Edits to a minibinder against an NYN domain-containing protein

The target was an NYN domain-containing protein from Dehalococcoides mccartyi, possibly a single domain of it.

Target sequence: MMSGVLSSTRNVYTKVMVFIDAGYLKSSLESYHMGGIIDYSKIIEKLVNGRQLLRTYYYTAKIEKPPTPLWERLQQEQQRLFSSIAHQPYMEVRLGRLQFTKDGEAHQKGVDVLIAIDMLRFAIKHNYDTAILLSGDGDFADIIRMVKDEGRLVEIATFDGSKSFALQSSCDVCTEITKEWLKDCHK

Starting binder, 67 residues: SDDDDDDSSSSLLLAYLQSLLSVIRFVLRKYFKDDDDDDDDEEELEEANAAIAEVISLFPSDFLSSQ

Folding the sequences together gives this model.
């Protein structure tokens, strides 16, 4: 029984919006060797924990210029994912751009900015009571403080091994997603 | 000045400006942080400009008209 989660989860009228950095989620699950076996909707349900989910925003970087046949296959898989998400209620996809370095490393472009703008925009408009951010990027700390200054609550979910003091010190609740935490989130 | 109204107006303006600058700084950090030459092309500049314009629109003109 987690005390911070208890005070949030007892109010079923609490309006929640979920903001997911899909690249962070995918990479983190792959580092656990759990890529492809986790049901994302179960992660969301567990984080929301009986509150009123208004919408989940899924932020991903579109593969526009795949540099290899592997990335071409990943691009095709991404298109199927977008089609799948488009048929789910209360889900919305927001797109940044995937950029490749000369070393072949992929970097998301624009994803963090989209997340920050949406979290602030909906906080200013009073569309949610609680934002749940699934990200490990400490650069969000100032954005989180601004959302809290609008009178909203901010919870973050991070994978173990992604420990940012800036995130932990800025949010109201931090959930650590471990392999044990994920055991009931299989497809 | 009187008891607290002038201080409240100045504090709201300062908080507004600090919020706007914090978001703009975040945007600039995400688009122009590294000296790695990922590309100084028009596309990055256009994306950053669009994001900054959207940030500015988050702070409604009602603040100005309420004065």
């Amino acid at each position: 029984m987690m005390s911070g989660v208890l005070s949030s989860t007892r109010n079923v009228y609490t309006k929640v919006m979920v903001f997911i950095d899909a690249g962070y989620l995918k990479s983190s699950l792959e580092s656990y060797h759990m890529g492809g076996i986790i049901d994302y909707s179960k992660i969301i349900e567990k984080l929301v924990n009986g509150r009123q989910l208004l919408r989940t925003y899924y932020y991903t970087a579109k593969i526009e210029k795949p540099p290899t046949p592997l990335w071409e296959r990943l691009q095709q898989e991404q298109q199927r994912l977008f089609s799948s998400i488009a048929h789910q209620p209360y889900m919305e996809v927001r797109l940044g751009r995937l950029q490749f370095t000369k070393d072949g490393e992929a970097h998301q472009k624009g994803v963090d900015v989209l997340i920050a703008i949406d979290m602030l925009r909906f906080a200013i408009k009073h569309n949610y009571d609680t934002a749940i951010l699934l990200s490990g990027d400490g650069d969000f700390a100032d954005i989180i403080r601004m959302v809290k200054d609008e009178g909203r609550l901010v919870e973050i979910a991070t994978f173990d091994g992604s420990k940012s003091f800036a995130l932990q010190s800025s949010c109201d609740v931090c959930t650590e997603i471990t392999k044990e935490w994920l055991k009931d989130c299989h497809k | 000045s009187d008891d607290d109204d002038d201080d409240s107006s100045s504090s709201l303006l300062l908080a507004y400006l600090q919020s706007l600058l914090s978001v703009i700084r975040f945007v600039l950090r995400k688009y122009f942080k590294d000296d790695d030459d990922d590309d100084d092309d028009e596309e990055e500049l256009e994306e950053a400009n669009a994001a900054i314009a959207e940030v500015i629109s988050l702070f409604p003109s009602d603040f100005l008209s309420s004065q």

The target site comprised a helical surface, including D112, V113, I117, L120, R121, D139, F140, I143 and M146, and strands bearing R97, Q99 and K109. All structures and outcomes below were computed, not measured. Each variant was made from, and compared with, the best design so far, called the incumbent.

1. Y31H replaced a tyrosine in the binder's first helix that rested on target G110 and V113. The modelled interface deteriorated. No reliable pose emerged; a smaller, more polar ring may cover this patch less well.

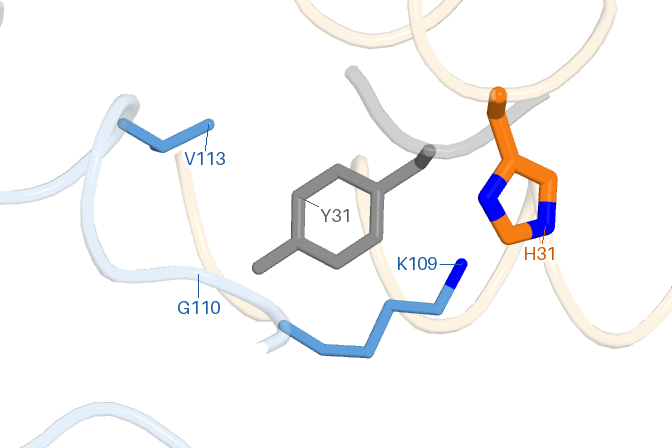
Y31H beside target K109, G110 and V113, with the old side chain gray, the new one orange and target residues blue. Only one of the repeated predictions is pictured each time, with dashes for its possible hydrogen bonds; the text goes by what most predictions agree on, which may be fewer bonds.

2. F26H changed a first-helix phenylalanine lying against target D112, V113, A116, D139, F140 and I143. The edit was expected to reduce affinity. The binder could not be placed with confidence, perhaps because histidine is too polar for this partly hydrophobic pocket.

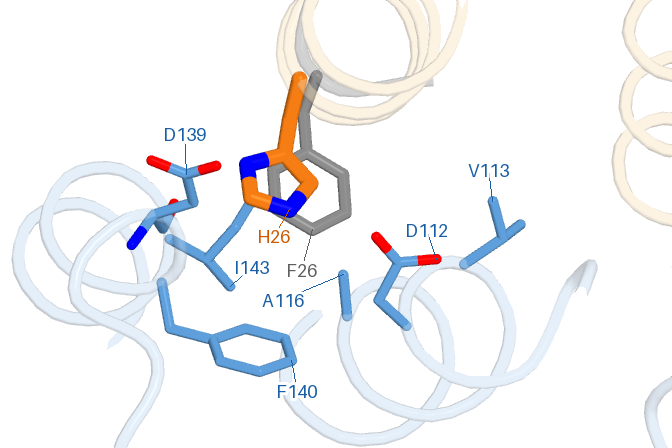
F26H with target V113, A116, F140 and I143.

3. E44N, in the second helix, replaced a glutamate salt-bridged to target K109. The modelled interface improved greatly, and the variant became the incumbent. N44 hydrogen-bonded to target R97 instead. A short, neutral amide may fit these strands better, although the exchange of contacts hardly explains so large a gain.

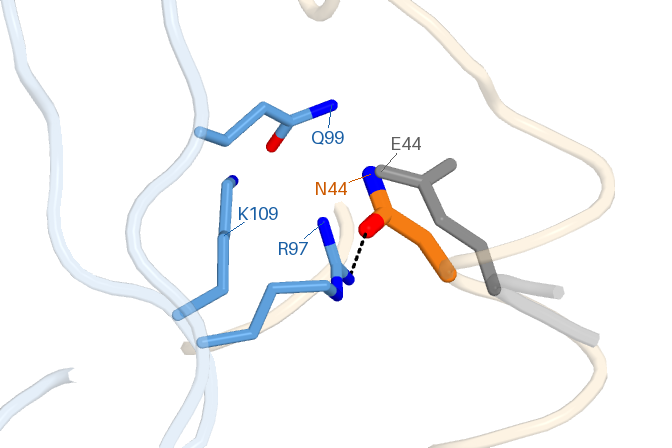
E44N with target R97, Q99 and K109.

4. F26I, E43H and F59G altered the pocket phenylalanine, a second-helix glutamate paired with target R97, and a loop phenylalanine touching target I124 and M146. Predicted affinity fell sharply. There was no dependable pose. Losing both aromatic rings probably cost hydrophobic packing, but no edit was isolated.

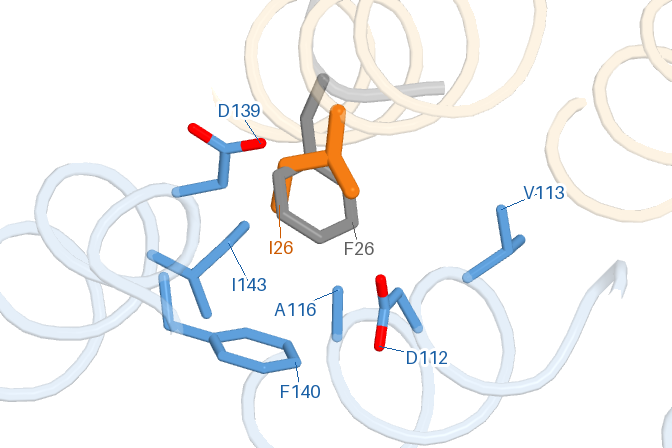
F26I with target V113, A116, F140 and I143.

5. R29E, D39G and F59H changed a first-helix arginine salt-bridged to target D139, a second-helix aspartate without steady contact, and the phenylalanine on target I124 and M146. The modelled interface deteriorated severely. Its geometry was uncertain. Repulsion from D139, a glycine-loosened helix or a polar ring on a hydrophobic patch could each have contributed.

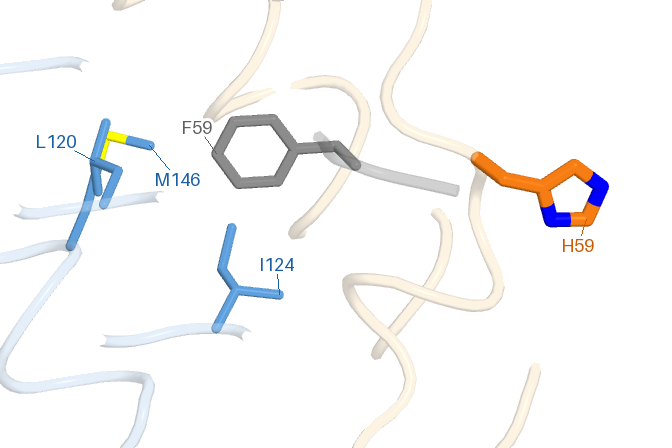
F59H, overlaid on the earlier design's pose, with target L120, I124 and M146.

6. F26L put leucine in place of the ring in the target's V113/F140 pocket. Affinity was expected to drop. L26 touched only target D139 and I143, suggesting that hydrophobicity without the ring's reach was insufficient. New contacts elsewhere, including salt bridges from binder R25 to target D142 and binder D39 to target K102, did not compensate.

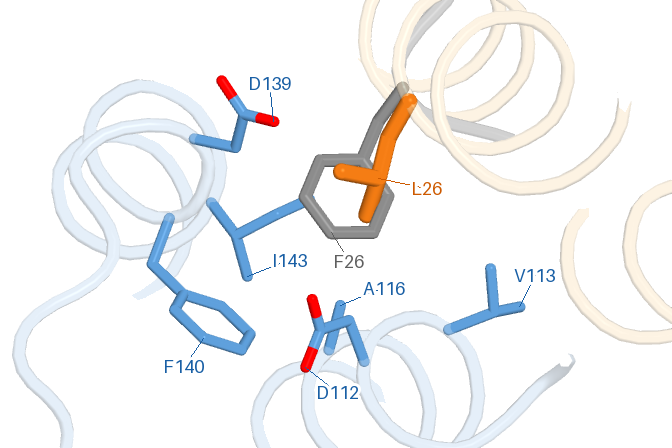
F26L with target V113, D139, F140 and I143.

7. K33E and D40H changed a loop lysine, which lacked steady contact in the incumbent, and a second-helix aspartate that grazed target Q99. The modelled interface improved, and both edits were carried forward. H40 lay against Q99, binder N44 hydrogen-bonded to Q99, and binder Y31 gained a backbone hydrogen bond with target K109. These gains may have outweighed placing E33 near the like-charged target D139, though neither edit was tested alone.

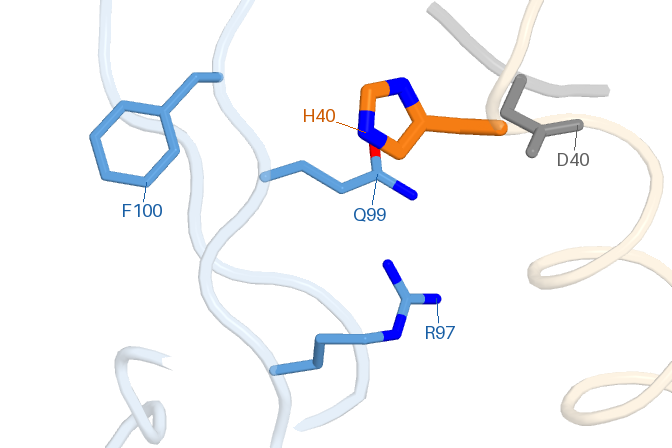
D40H with target R97, Q99 and F100.

8. V23E replaced a first-helix valine nestled against target L120 and M146. A large loss of affinity was predicted. No convincing pose was found, plausibly because burying a carboxylate among nonpolar side chains is costly.

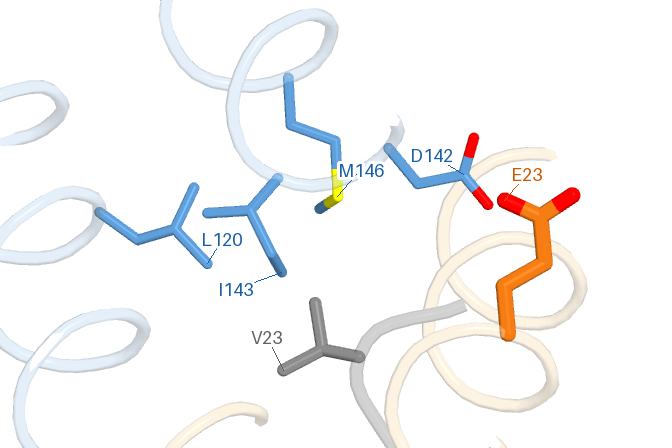
V23E, overlaid on the earlier design's pose, with target L120, I143 and M146.

9. K30E and D38N changed a first-helix lysine that touched target V113 and bridged to D112, D137 and D139, and a second-helix aspartate without steady contact. The modelled interface deteriorated. E30 touched target G110, D112 and V113 and hydrogen-bonded to the G110 backbone, but the bridges gave way to like charge near D112. N38 still lacked a partner, making the charge reversal the likelier cause.

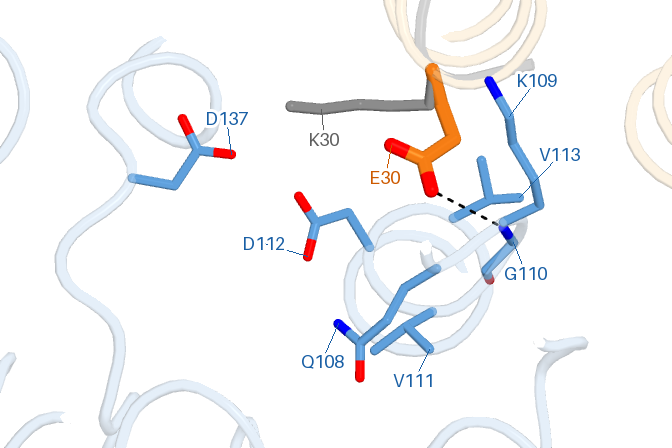
K30E with target G110, D112, V113 and D137.

10. V23M and F26E replaced the valine on target L120 and M146 and the phenylalanine in the adjacent pocket. The pair was expected to reduce affinity greatly. The complex had no trustworthy pose. Glutamate probably suited neither the pocket's nonpolar walls nor its aspartates; methionine's own effect remained unknown.

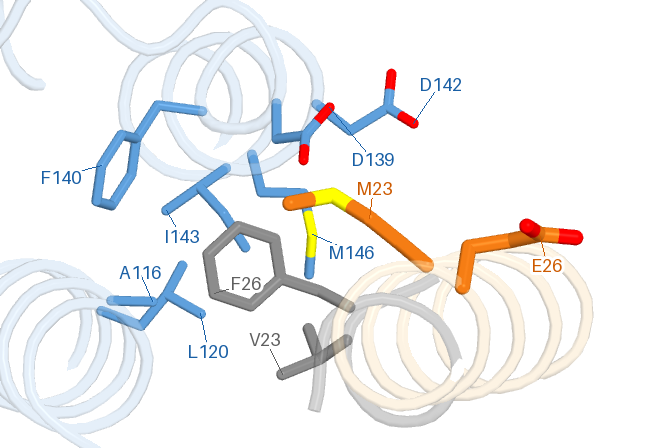
F26E and V23M, overlaid on the earlier design's pose, with target L120, D139, F140 and M146.

11. D35Q altered a loop aspartate with no lasting target contact. The modelled interface was essentially unchanged, and the incumbent stayed. Q35 also found no partner, which probably explains the tolerance. Nearby, binder D37 bridged to target K109, while binder D36 approached the like-charged target D103.

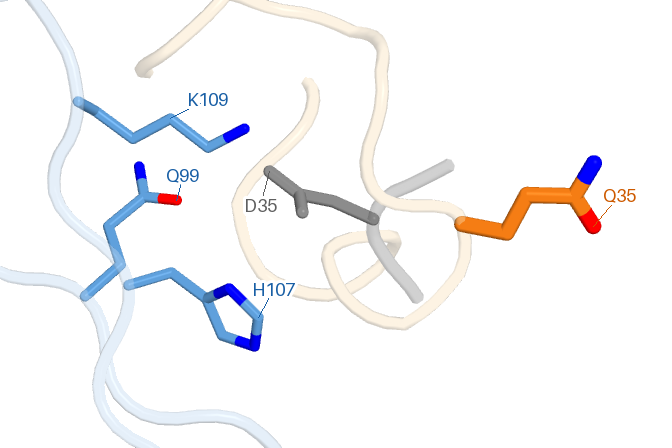
D35Q with target Q99, H107 and K109.

12. K30L and Y31I replaced the lysine at the target's aspartate cluster and the tyrosine contacting target K109, G110 and V113. The modelled interface deteriorated markedly. No pose could be assigned confidently. Aliphatic side chains presumably replaced neither the charge pairing nor the ring's coverage, though their shares could not be separated.

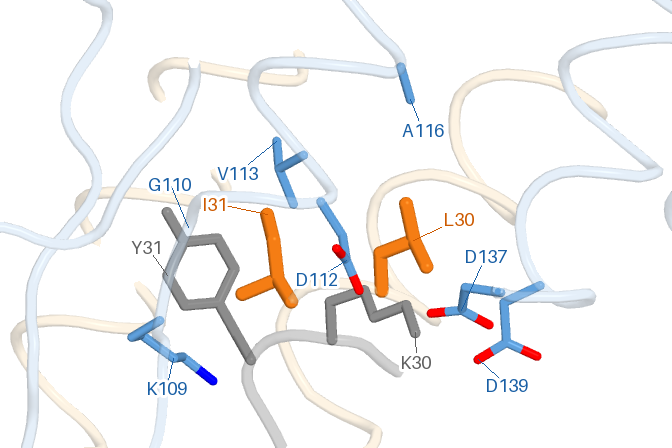
K30L and Y31I with target G110, D112, V113, D137 and D139.

13. S19K, R29K and E43R changed a first-helix serine touching target M146, the arginine bridged to target D139, and the glutamate bridged to target R97. Together they were expected to enhance affinity, and the variant became the incumbent. K19 still touched M146, K29 kept the bridge and added packing on D139, and R43 paired with target E64 while lying against the like-charged R97. Binder D36 and H40 hydrogen-bonded to target Q99 as N44 lost that bond, and binder D37 reached target T101. The gain may have been spread over these changes.

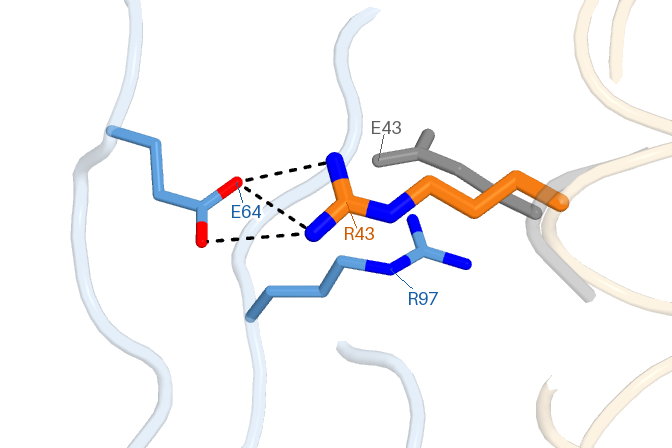
E43R with target E64 and R97.

14. A15D replaced a first-helix alanine that made no steady target contact. Predicted affinity stayed about level, and the edit was not kept. D15 likewise lay away from the target, probably explaining the neutral result, although binder F59 lost touch with target M146.

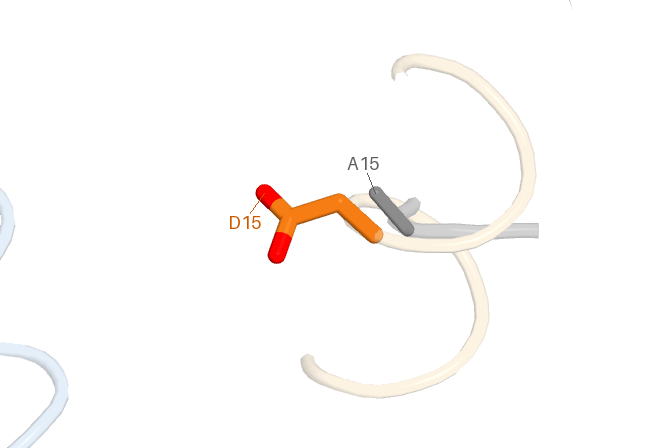
A15D, with no target residue near enough to be drawn.

15. F26Q substituted an amide for the ring in the target's V113/F140 pocket. The modelled interface deteriorated greatly. Q26 hydrogen-bonded to the target D139 backbone but lost the ring's packing. Binder F59 gained target L120, while binder V23, K29 and D36 lost contacts. A hydrogen bond was apparently a poor exchange for filling the pocket.

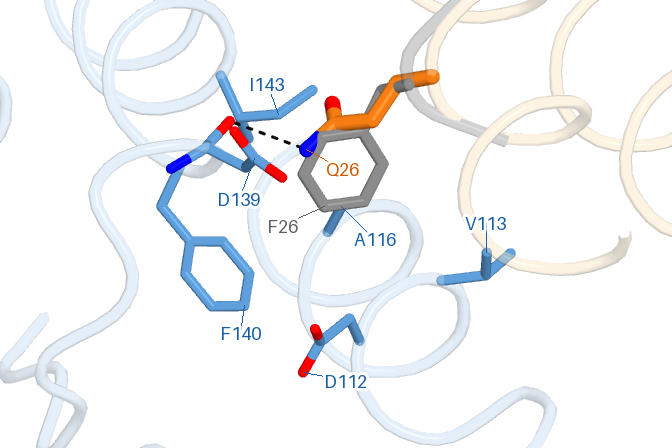
Target V113, D139, F140 and I143 around F26Q.

16. Y31D, R43I and E54L replaced the tyrosine on target K109, G110 and V113, the arginine paired with target E64, and a second-helix glutamate that touched target I117 and bridged to R121. Affinity was expected to fall steeply. No credible pose remained. Losing the ring and the salt bridges could all have mattered.

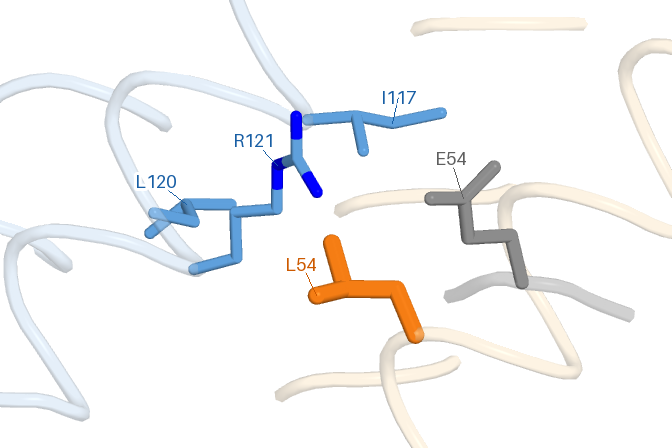
E54L with target I117, L120 and R121.

Variant 13 was the best overall, carrying S19K, R29K, K33E, D40H, E43R and E44N. Its interface was confidently modelled and greatly improved over the start.

Final binder: SDDDDDDSSSSLLLAYLQKLLSVIRFVLKKYFEDDDDDDHDERNLEEANAAIAEVISLFPSDFLSSQ

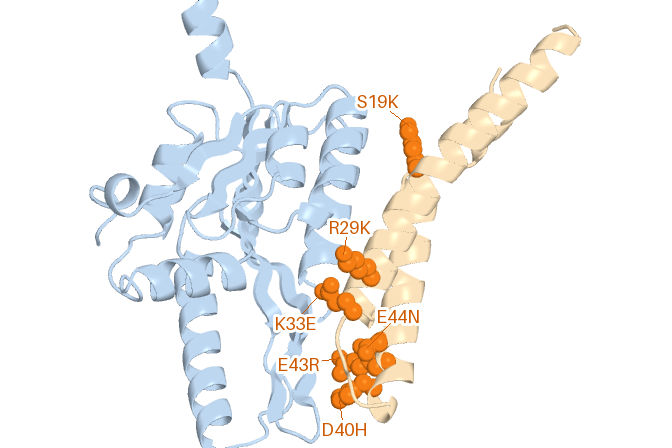
The final complex, with the target pale blue, the binder pale orange and side chains differing from the start as orange spheres.

The predictions favored a hydrophobic core on the binder's first helix: phenylalanine at 26 in the target's V113/A116/F140/I143 pocket, valine at 23 against L120 and M146, and tyrosine at 31 over G110 and V113. Beside it, they favored positive side chains at binder 29 and 30, facing the target's aspartates. Along the target's strands, a neutral amide at binder 44 gave the clearest single gain, while H40 and R43 helped only as members of combined edits. Binder E54, V55, L58 and F59 covered target I117, R121 and I124, though none was tested alone. The predictions argued against smaller or polar residues at binder 26 and 31, and against acids at 23 and probably 30. Binder positions 15 and 35 accepted the edits tried, without benefit.